The binder covers a target surface of loops, short strands and helices, where lysines and arginines lie among isoleucines and tyrosines. The target is an AP2/ERF domain-containing protein from Bacillota, and the binder is a 70-residue minibinder.

Target sequence: MSKVRDLSGQRFGRLLVLNRAENTESGQARWVCQCDCGNVKTIRGTHLTTGKIISCGCYNKAVCTKHGMSGTPEYRTYYNMIKRCEYKNDVSYAEYGGRGIRVCPRWRSSFLNFLADMGKRPTDRHSIDRIDVNGNYEPSNCRWAVVETQEHNKRVRKDSPVGVRGVVQSPNGNFIAQIYADGKSHRIGTYSSLEIATQERHFAENKYWGRG

Starting binder: MFRADMFSIELIEMYLEMVLDDFKNDLSEEEIKDYLDDLEAFEDIFDDEEFKKIKGYYDEAYKELKRRLQ

The two are predicted to dock like this:
């Protein structure tokens, strides 16, 4: 006897629930859903009812295509901004969220709003900068600014040499970028700058993980 | 607050890196369950071909989260 709430015929955002699918191995109920874009996904019922998933991802894909951007640098900035303000375990939380620094509701609710307000990052050397360092992340307090100091002066967790996965610091102080692909680790290169090593890691991600 | 369907593959990778790094810390049962729920939501959204690109990171994180939940 199933005690699972019947979601058939219900709509959650862009998703229309068609019918129940087989449970996960752990017994979670799943539902076959048709998105307004035509895609069909099988989604855990709790993700529908909590609002964690309200589309098949088509909205995000449409935004990225419409703006003609990779989306990765601006997405990365946006996510890191939210992370340092909201996630207590983030390495930067004490300096941001722990100081009461917040992301404004307009940006917190929508990456698209963030992108509309901030625009494209001018270069890979720009980072989001708050004009008032004690103020919140919001349109009137933020700009793209060039990082003029060495990128390694940022706080690094005591038990993590550089805090960037796929990049490690060598004994000489250089940075080694590597990537796992095709069942093995590939050394991308050795660089004198963390920023460059991170960029080369990102390029390798597109090369190795962007191939079909 | 968290919308899984707003993540690109690149953002999911960054999220997984954060989760893997957080394994250096003690995590409460609630934190572990929240991470698992987020990972499972990503699995629901992305098809096998898209997910393949980050599968290694995902499986490593998922395995450790499950281990800690026991």
């Amino acid at each position: 006897m199933s005690k699972v709430r019947d979601l058939s015929g219900q709509r959650f955002g862009r998703l229309l629930v068609l019918n129940r699918a087989e449970n996960t191995e752990s017994g979670q109920a799943r539902w076959v859903c048709q998105c307004d874009c035509g895609n069909v996904k099988t989604i855990r019922g709790t993700h529908l009812t909590t609002g964690k998933i309200i589309s098949c991802g088509c909205y995000n894909k449409a935004v990225c295509t419409k703006h003609g951007m990779s989306g990765t640098p601006e997405y990365r900035t946006y996510y890191n901004m939210i992370k340092r303000c909201e996630y207590k375990n983030d390495v930067s939380y004490a300096e941001y969220g722990g100081r009461g620094i917040r992301v404004c509701p307009r940006w917190r609710s929508s990456f698209l709003n963030f992108l509309a307000d901030m625009g494209k990052r001018p270069t890979d050397r720009h980072s989001i900068d708050r004009i008032d360092v004690n103020g919140n992340y919001e349109p009137s307090n933020c700009r793209w600014a060039v990082v003029e100091t060495q990128e390694h002066n940022k706080r690094v967790r005591k038990d993590s040499p550089v805090g960037v996965r796929g990049v490690v610091q060598s004994p000489n102080g250089n940075f080694i970028a590597q990537i796992y692909a095709d069942g093995k680790s590939h050394r991308i290169g050795t660089y004198s700058s963390l920023e460059i090593a991170t960029q080369e890691r990102h390029f390798a991600e597109n090369k190795y993980w962007g191939r079909g | 607050m968290f919308r899984a369907d707003m993540f690109s593959i690149e953002l999911i990778e960054m999220y997984l890196e954060m989760v893997l790094d957080d394994f250096k810390n003690d995590l409460s049962e609630e934190e572990i369950k929240d991470y698992l729920d987020d990972l499972e939501a990503f699995e629901d959204i992305f098809d096998d071909e898209e997910f393949k690109k980050i599968k290694g990171y995902y499986d490593e994180a998922y395995k450790e989260l499950k281990r800690r939940l026991q």

All structures and binding effects here are model predictions, not experimental findings. Each variant is compared with the parent sequence, the best design up to that point. Swaps are always in the binder.

## Variant 1

Q: Leu11 rests on target Tyr75, and Glu40 and Asp44 form salt bridges with target Arg44. What do Leu11Phe, Glu40Tyr and Asp44Asn do?

A: Predicted affinity decreases sharply, and no reliable pose emerges. Removing both acids from beside the arginine is a plausible cause.

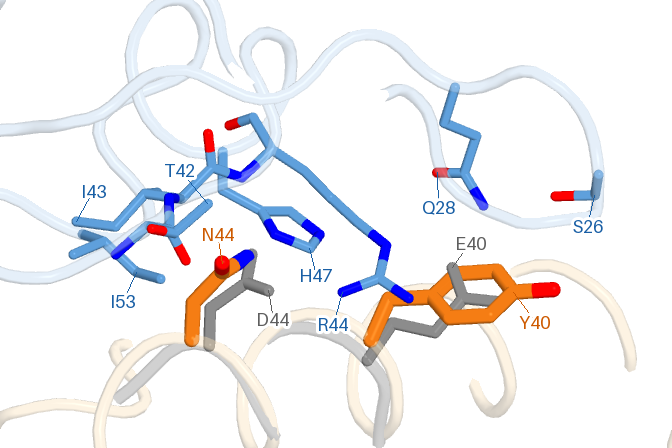
Asp44Asn and Glu40Tyr overlaid on the parent pose near target Arg44 and His47, with old side chains gray, new ones orange and target residues blue. Each close-up shows one of several predicted models, with close polar atoms joined by dashes; a bond that most other predictions lack is treated as absent in the text.

## Variant 2

Q: Met14 lies against target Arg76, Glu31 grazes target Asn89, and Asp44 bonds to target Arg44 and His47. How do Met14Trp, Glu31His and Asp44Phe fare?

A: This is a far poorer predicted binder, with no dependable placement. Phenylalanine cannot supply aspartate's polar bonds, though the other swaps may contribute.

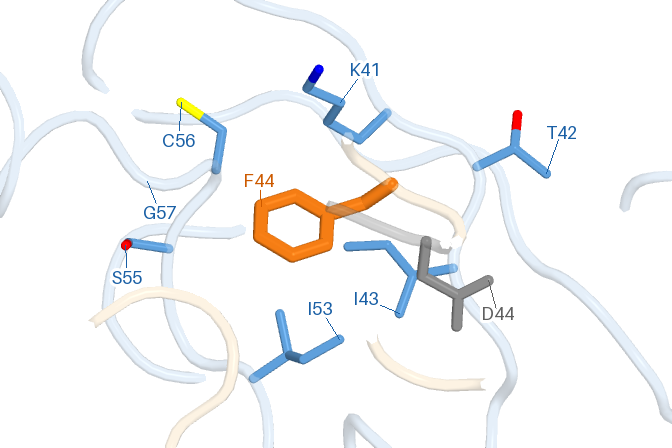
Asp44Phe overlaid on the parent pose near target Ile43 and Ile53.

## Variant 3

Q: Asp5 hydrogen-bonds to target Ser55, Met6 brushes target Tyr59 and Asn60, and Glu13 has no steady partner. What follows from Asp5Ala, Met6Ile and Glu13Lys?

A: The predicted effect is strongly negative, and the pose is uncertain. Alanine has no side-chain oxygen to accept hydrogen bonds, which may loosen the binder's N-terminal loop.

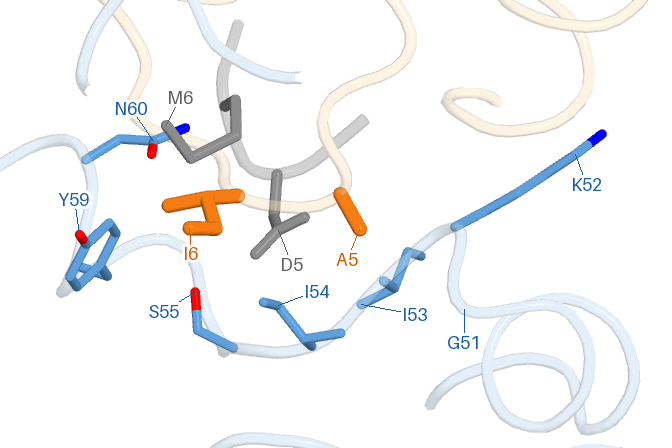
Asp5Ala and Met6Ile near target Ser55, Tyr59 and Asn60.

## Variant 4

Q: Leu11 meets target Tyr75, Asp22 skims target Asn89, and Tyr57 makes no lasting contact. What about Leu11Met, Asp22Ala and Tyr57Lys?

A: Predicted affinity decreases greatly. The model cannot place the binder reliably, and the contacts do not single out a cause.

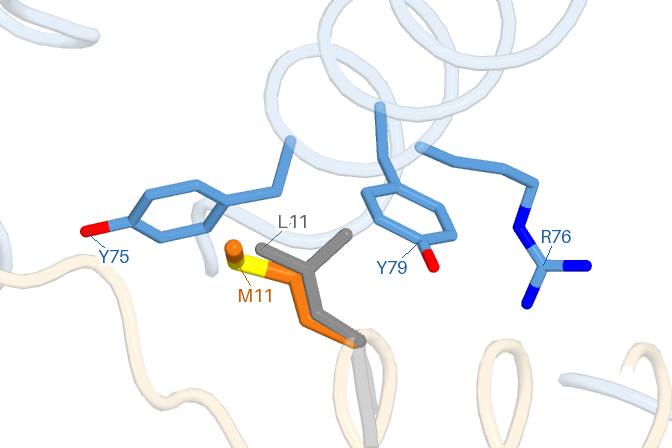
Leu11Met overlaid on the parent pose near target Tyr75, Arg76 and Tyr79.

## Variant 5

Q: Ser8 grazes target Asn60, Leu11 rests on target Tyr75, and Asp34 has no steady partner. What do Ser8Asn, Leu11Met and Asp34Glu do?

A: The variant is a better predicted binder and becomes the parent sequence. The pose shifts, with Met11 against target Gly71, Asn8 brushing target Asn60, Ser70 and Gly71, and Glu34 still unpaired. Flexible methionine may suit this spot, but it also appears in variant 4, so the accompanying swaps evidently matter.

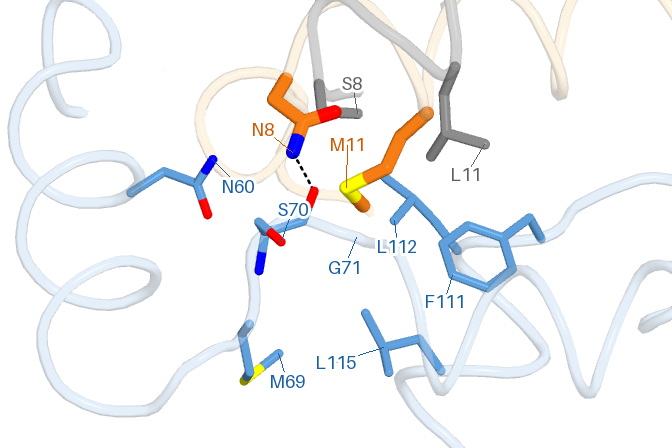
Leu11Met and Ser8Asn near target Asn60, Ser70 and Gly71.

## Variant 6

Q: Phe2 lies along target Lys52, and Asn8 lightly touches target Asn60, Ser70 and Gly71. How do Phe2Tyr and Asn8Asp fare?

A: The predicted effect is large and negative. Tyr2 adds a hydrogen bond to target Lys52, while Asp8 brushes target Asn60 and Tyr75. These contacts do not explain the loss.

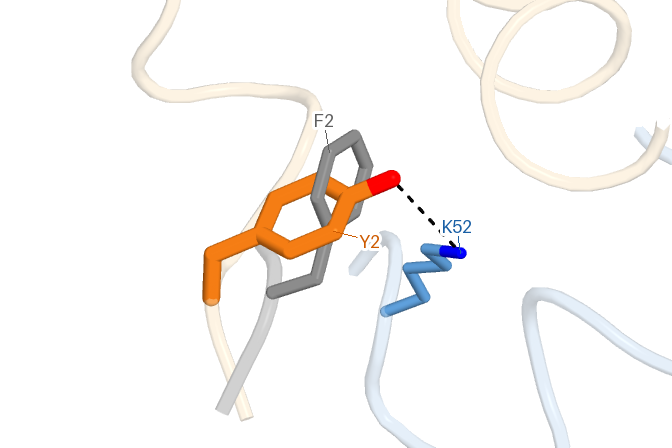
Phe2Tyr beside target Lys52, with the parent overlaid on the new pose.

## Variant 7

Q: Asp5 hydrogen-bonds to target Ile54 and Ser55, and Glu43 pairs with target Arg44. What happens with Asp5His and Glu43His?

A: A much poorer predicted binder results, without a trustworthy pose. Histidine is bulkier than aspartate and never a negative partner for arginine here, so either site could suffer.

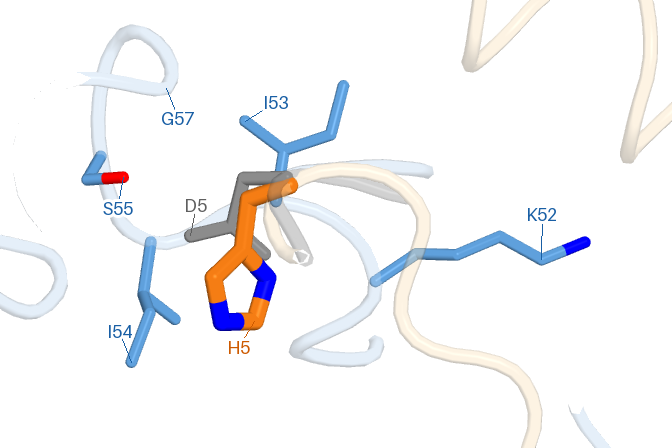
Asp5His overlaid on the parent pose near target Ile54 and Ser55.

## Variant 8

Q: Phe7 grazes target Asn60, Glu10 skims target Ser70 and Thr72, and Asp22 has no steady partner. What do Phe7Tyr, Glu10Pro and Asp22Glu do?

A: Predicted affinity is essentially unchanged, and the parent sequence stays. In a shifted pose, Pro10 rests on target Ser70, Tyr7 brushes target Asn60 and Tyr75, and Glu22 grazes target Tyr87. These contacts may be too slight to matter, or gains and losses may cancel.

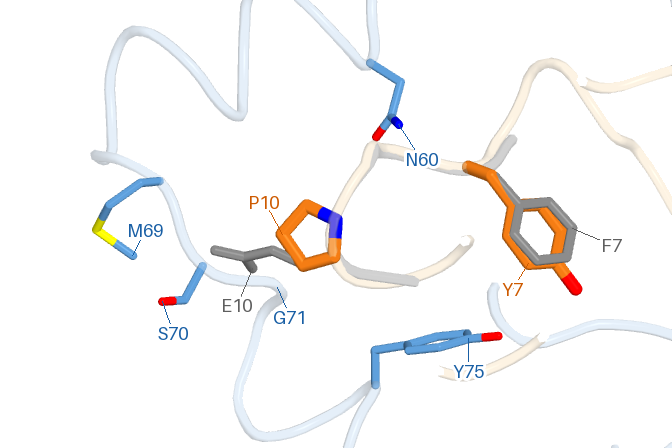
Glu10Pro and Phe7Tyr near target Ser70, Asn60 and Tyr75, with the parent overlaid.

## Variant 9

Q: Asn8 brushes target Asn60, Ser70 and Gly71, while Asp44 nestles among target Ile43, Arg44, His47 and Ile53. What about Asn8Pro and Asp44Glu?

A: Predicted affinity decreases. The binder shifts, and Pro8 meets target Asn60 and Tyr75. Glu44 keeps the hydrogen bonds but loses the salt bridge to target Arg44, as does Glu43, although Asp37 gains one. Side-chain length may matter here as well as charge.

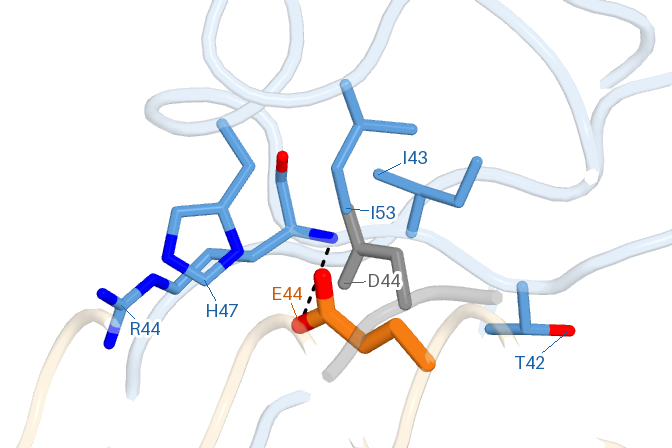
Asp44Glu near target Ile43, Arg44 and His47.

## Variant 10

Q: Phe2 lies along target Lys52, and Asp44 bonds to target Arg44 and His47. How do Phe2Tyr and Asp44Ser fare?

A: The predicted effect is negative. In the altered pose, Tyr2 only grazes target Lys52 and Arg108, and Ser44 retains just the contact with target Ile43. Serine is probably too short, and lacks the charge, to replace aspartate.

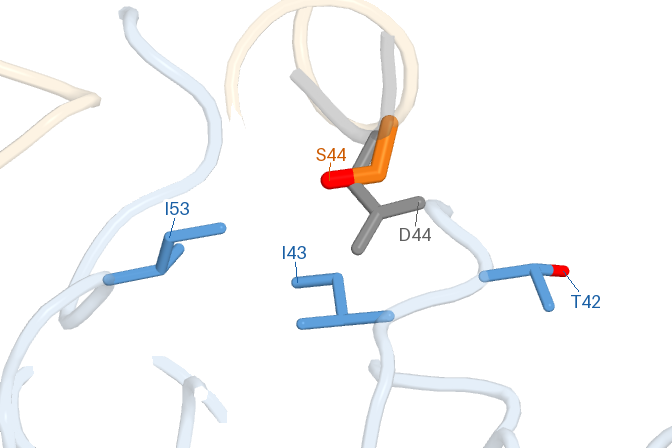
Asp44Ser near target Ile43 and Ile53, with the parent overlaid.

## Variant 11

Q: Asp5 bonds to target Ile54 and Ser55, Glu10 skims target Ser70 and Thr72, and Phe46 makes no lasting contact. What follows from Asp5Ile, Glu10Ile and Phe46Tyr?

A: This is a far poorer predicted binder. Ile10 reaches target Gly71 and Tyr46 reaches target Lys61, but Ile5 merely brushes target Arg108. Arg3 and Ala4 also leave their partners, suggesting that Asp5 holds the whole loop in place.

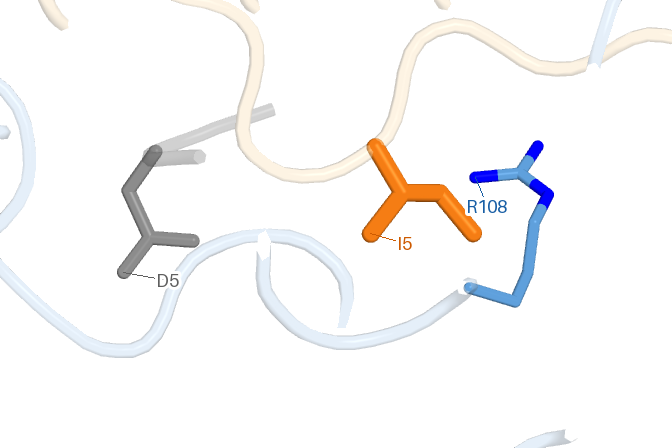
Asp5Ile near target Arg108, with the parent overlaid.

## Variant 12

Q: Arg3 leans on target Ile54, and Phe46 has no steady partner. What do Arg3Leu and Phe46Glu do?

A: Predicted affinity decreases steeply, leaving no credible pose. The contacts explain little, though a charge replacing Phe46 might disturb the binder's own fold.

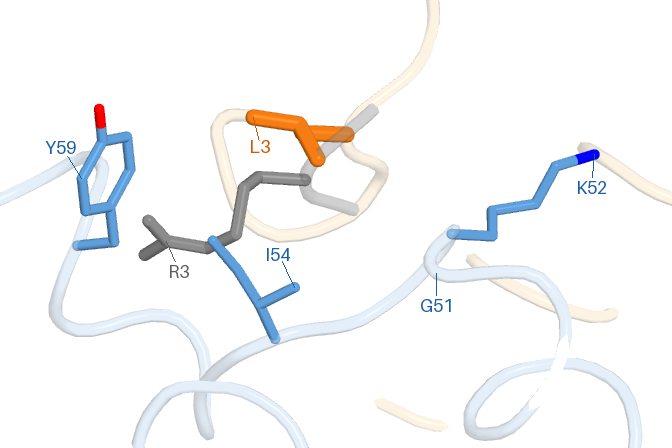
Arg3Leu near target Lys52 and Ile54.

## Variant 13

Q: Met6's backbone hydrogen-bonds to target Asn60, Asp22 is unpaired, and Glu43 pairs with target Arg44. What happens with Met6Glu, Asp22Glu and Glu43Asp?

A: The predicted effect is positive, and this becomes the parent sequence. Glu6 keeps the backbone bond and adds hydrogen bonds to target Ser110 and the backbone of target Phe111 and Leu112. It probably caps the start of that helix, where free amide groups welcome an acid. Glu22 gains a salt bridge to target Lys83 and Asp43 keeps the existing one, so the credit may be shared.

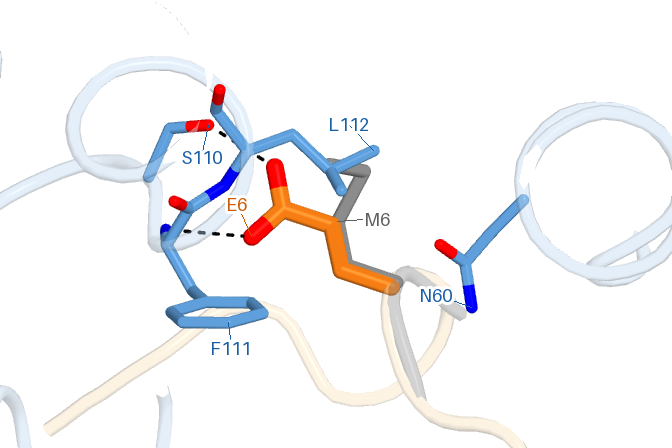
Met6Glu near target Ser110, Phe111 and Leu112, with the parent overlaid.

## Variant 14

Q: Asp5 bonds to target Ile54 and Ser55, Phe7 rests on target Tyr75, and Phe46 on target Lys61. What about Asp5Arg, Phe7Trp and Phe46Leu?

A: The variant is a much poorer predicted binder. Arg5's backbone bonds to target Asn60, Trp7 lies against target Gly57, Asn60 and Lys61, and Leu46 grazes target Lys41. The loop loses its hold on target Lys52 and Ile54, again consistent with Asp5 acting as an anchor.

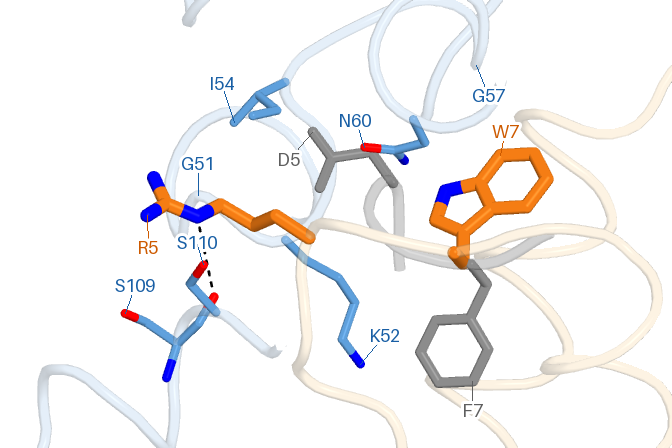
Asp5Arg and Phe7Trp near target Ile54, Gly57 and Asn60, with the parent overlaid.

## Variant 15

Q: Glu13 is unpaired, Tyr15 meets target Tyr75 and Tyr79, and Asp37 bonds to target His47 and Lys52. How do Glu13Tyr, Tyr15Val and Asp37Asn fare?

A: The predicted effect is strongly negative, and the placement is unreliable. Giving up both aromatic contact and the salt bridge to target Lys52 may be responsible.

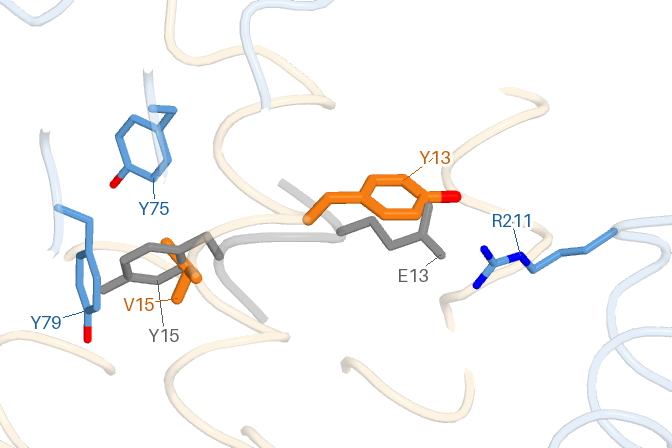
Tyr15Val and Glu13Tyr overlaid on the parent pose near target Tyr75, Tyr79 and Arg211.

## Variant 16

Q: Glu10 skims target Ser70 and Thr72, and Asp38 forms a salt bridge with target Lys52. What do Glu10Pro and Asp38Asn do?

A: Predicted affinity increases, making this the parent sequence. Pro10 keeps the same light contacts, Asn38 hydrogen-bonds to target Lys52, and Phe2 settles against that lysine. Proline may steady the start of the binder's first helix, but variant 8 carries it without a gain, so the cause is uncertain.

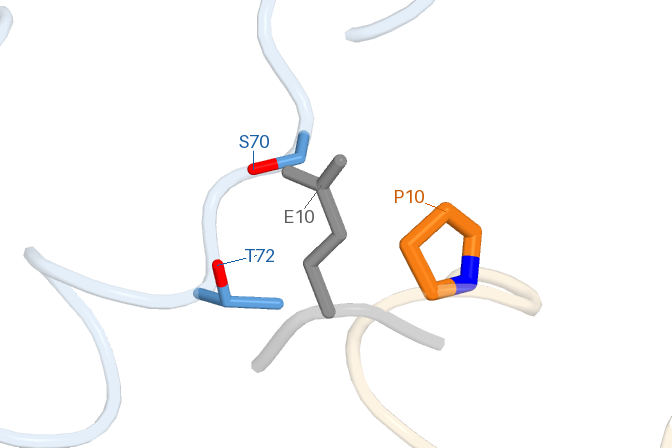
Glu10Pro near target Ser70 and Thr72.

## Variant 17

Q: Pro10 skims target Ser70 and Thr72, while Lys24 and Arg67 both graze target Tyr180. What follows from Pro10Met, Lys24Arg and Arg67Asn?

A: Predicted affinity decreases sharply. Met10 rests on target Ser70, while Arg24 and Asn67 find no steady partner. The pose shifts, costing Asp44 its salt bridge and Asp5 its bond to target Ile54, which may explain the drop.

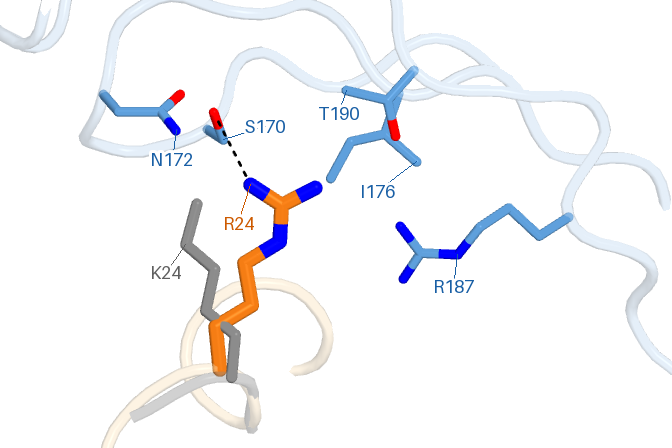
Lys24Arg near target Ser170, Ile176 and Arg187, with the parent overlaid.

## The resulting design

Variant 16 is the best overall and a far better predicted binder than the start, with a confidently modelled interface. It carries Met6Glu, Ser8Asn, Glu10Pro, Leu11Met, Asp22Glu, Asp34Glu, Asp38Asn and Glu43Asp.

Final binder: MFRADEFNIPMIEMYLEMVLDEFKNDLSEEEIKEYLDNLEAFDDIFDDEEFKKIKGYYDEAYKELKRRLQ

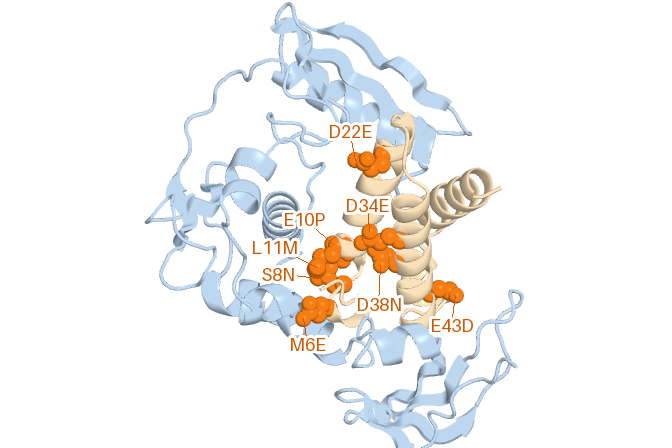
The final complex, with the target pale blue, the binder pale orange and side chains changed from the start shown as orange spheres.

## What the target wants

The predictions favor short acids at two binder positions: Asp5 against target Ile54 and Ser55, and Asp44 against target Arg44 and His47. Every variant replacing either is a poorer predicted binder, although none changes that residue alone.

The favored design also places Glu6 at target Ser110 to Leu112, Glu40 at target Arg44, and Asp37 with neutral Asn38 at target Lys52. Hydrophobic Phe7, Met11 and Met14 cover target Tyr75, and Ala41 and Ile45 meet target Ile53. Farther along, binder Glu13, Glu17 and Asp21 pair with target arginines, while Leu20, Phe23 and Tyr57 cover target Trp209 and Tyr180, though no variant isolates these contributions.

The predictions argue against lengthening or neutralizing the anchoring aspartates, and against accepting new contacts that pull the N-terminal loop away from target Lys52 to Ser55.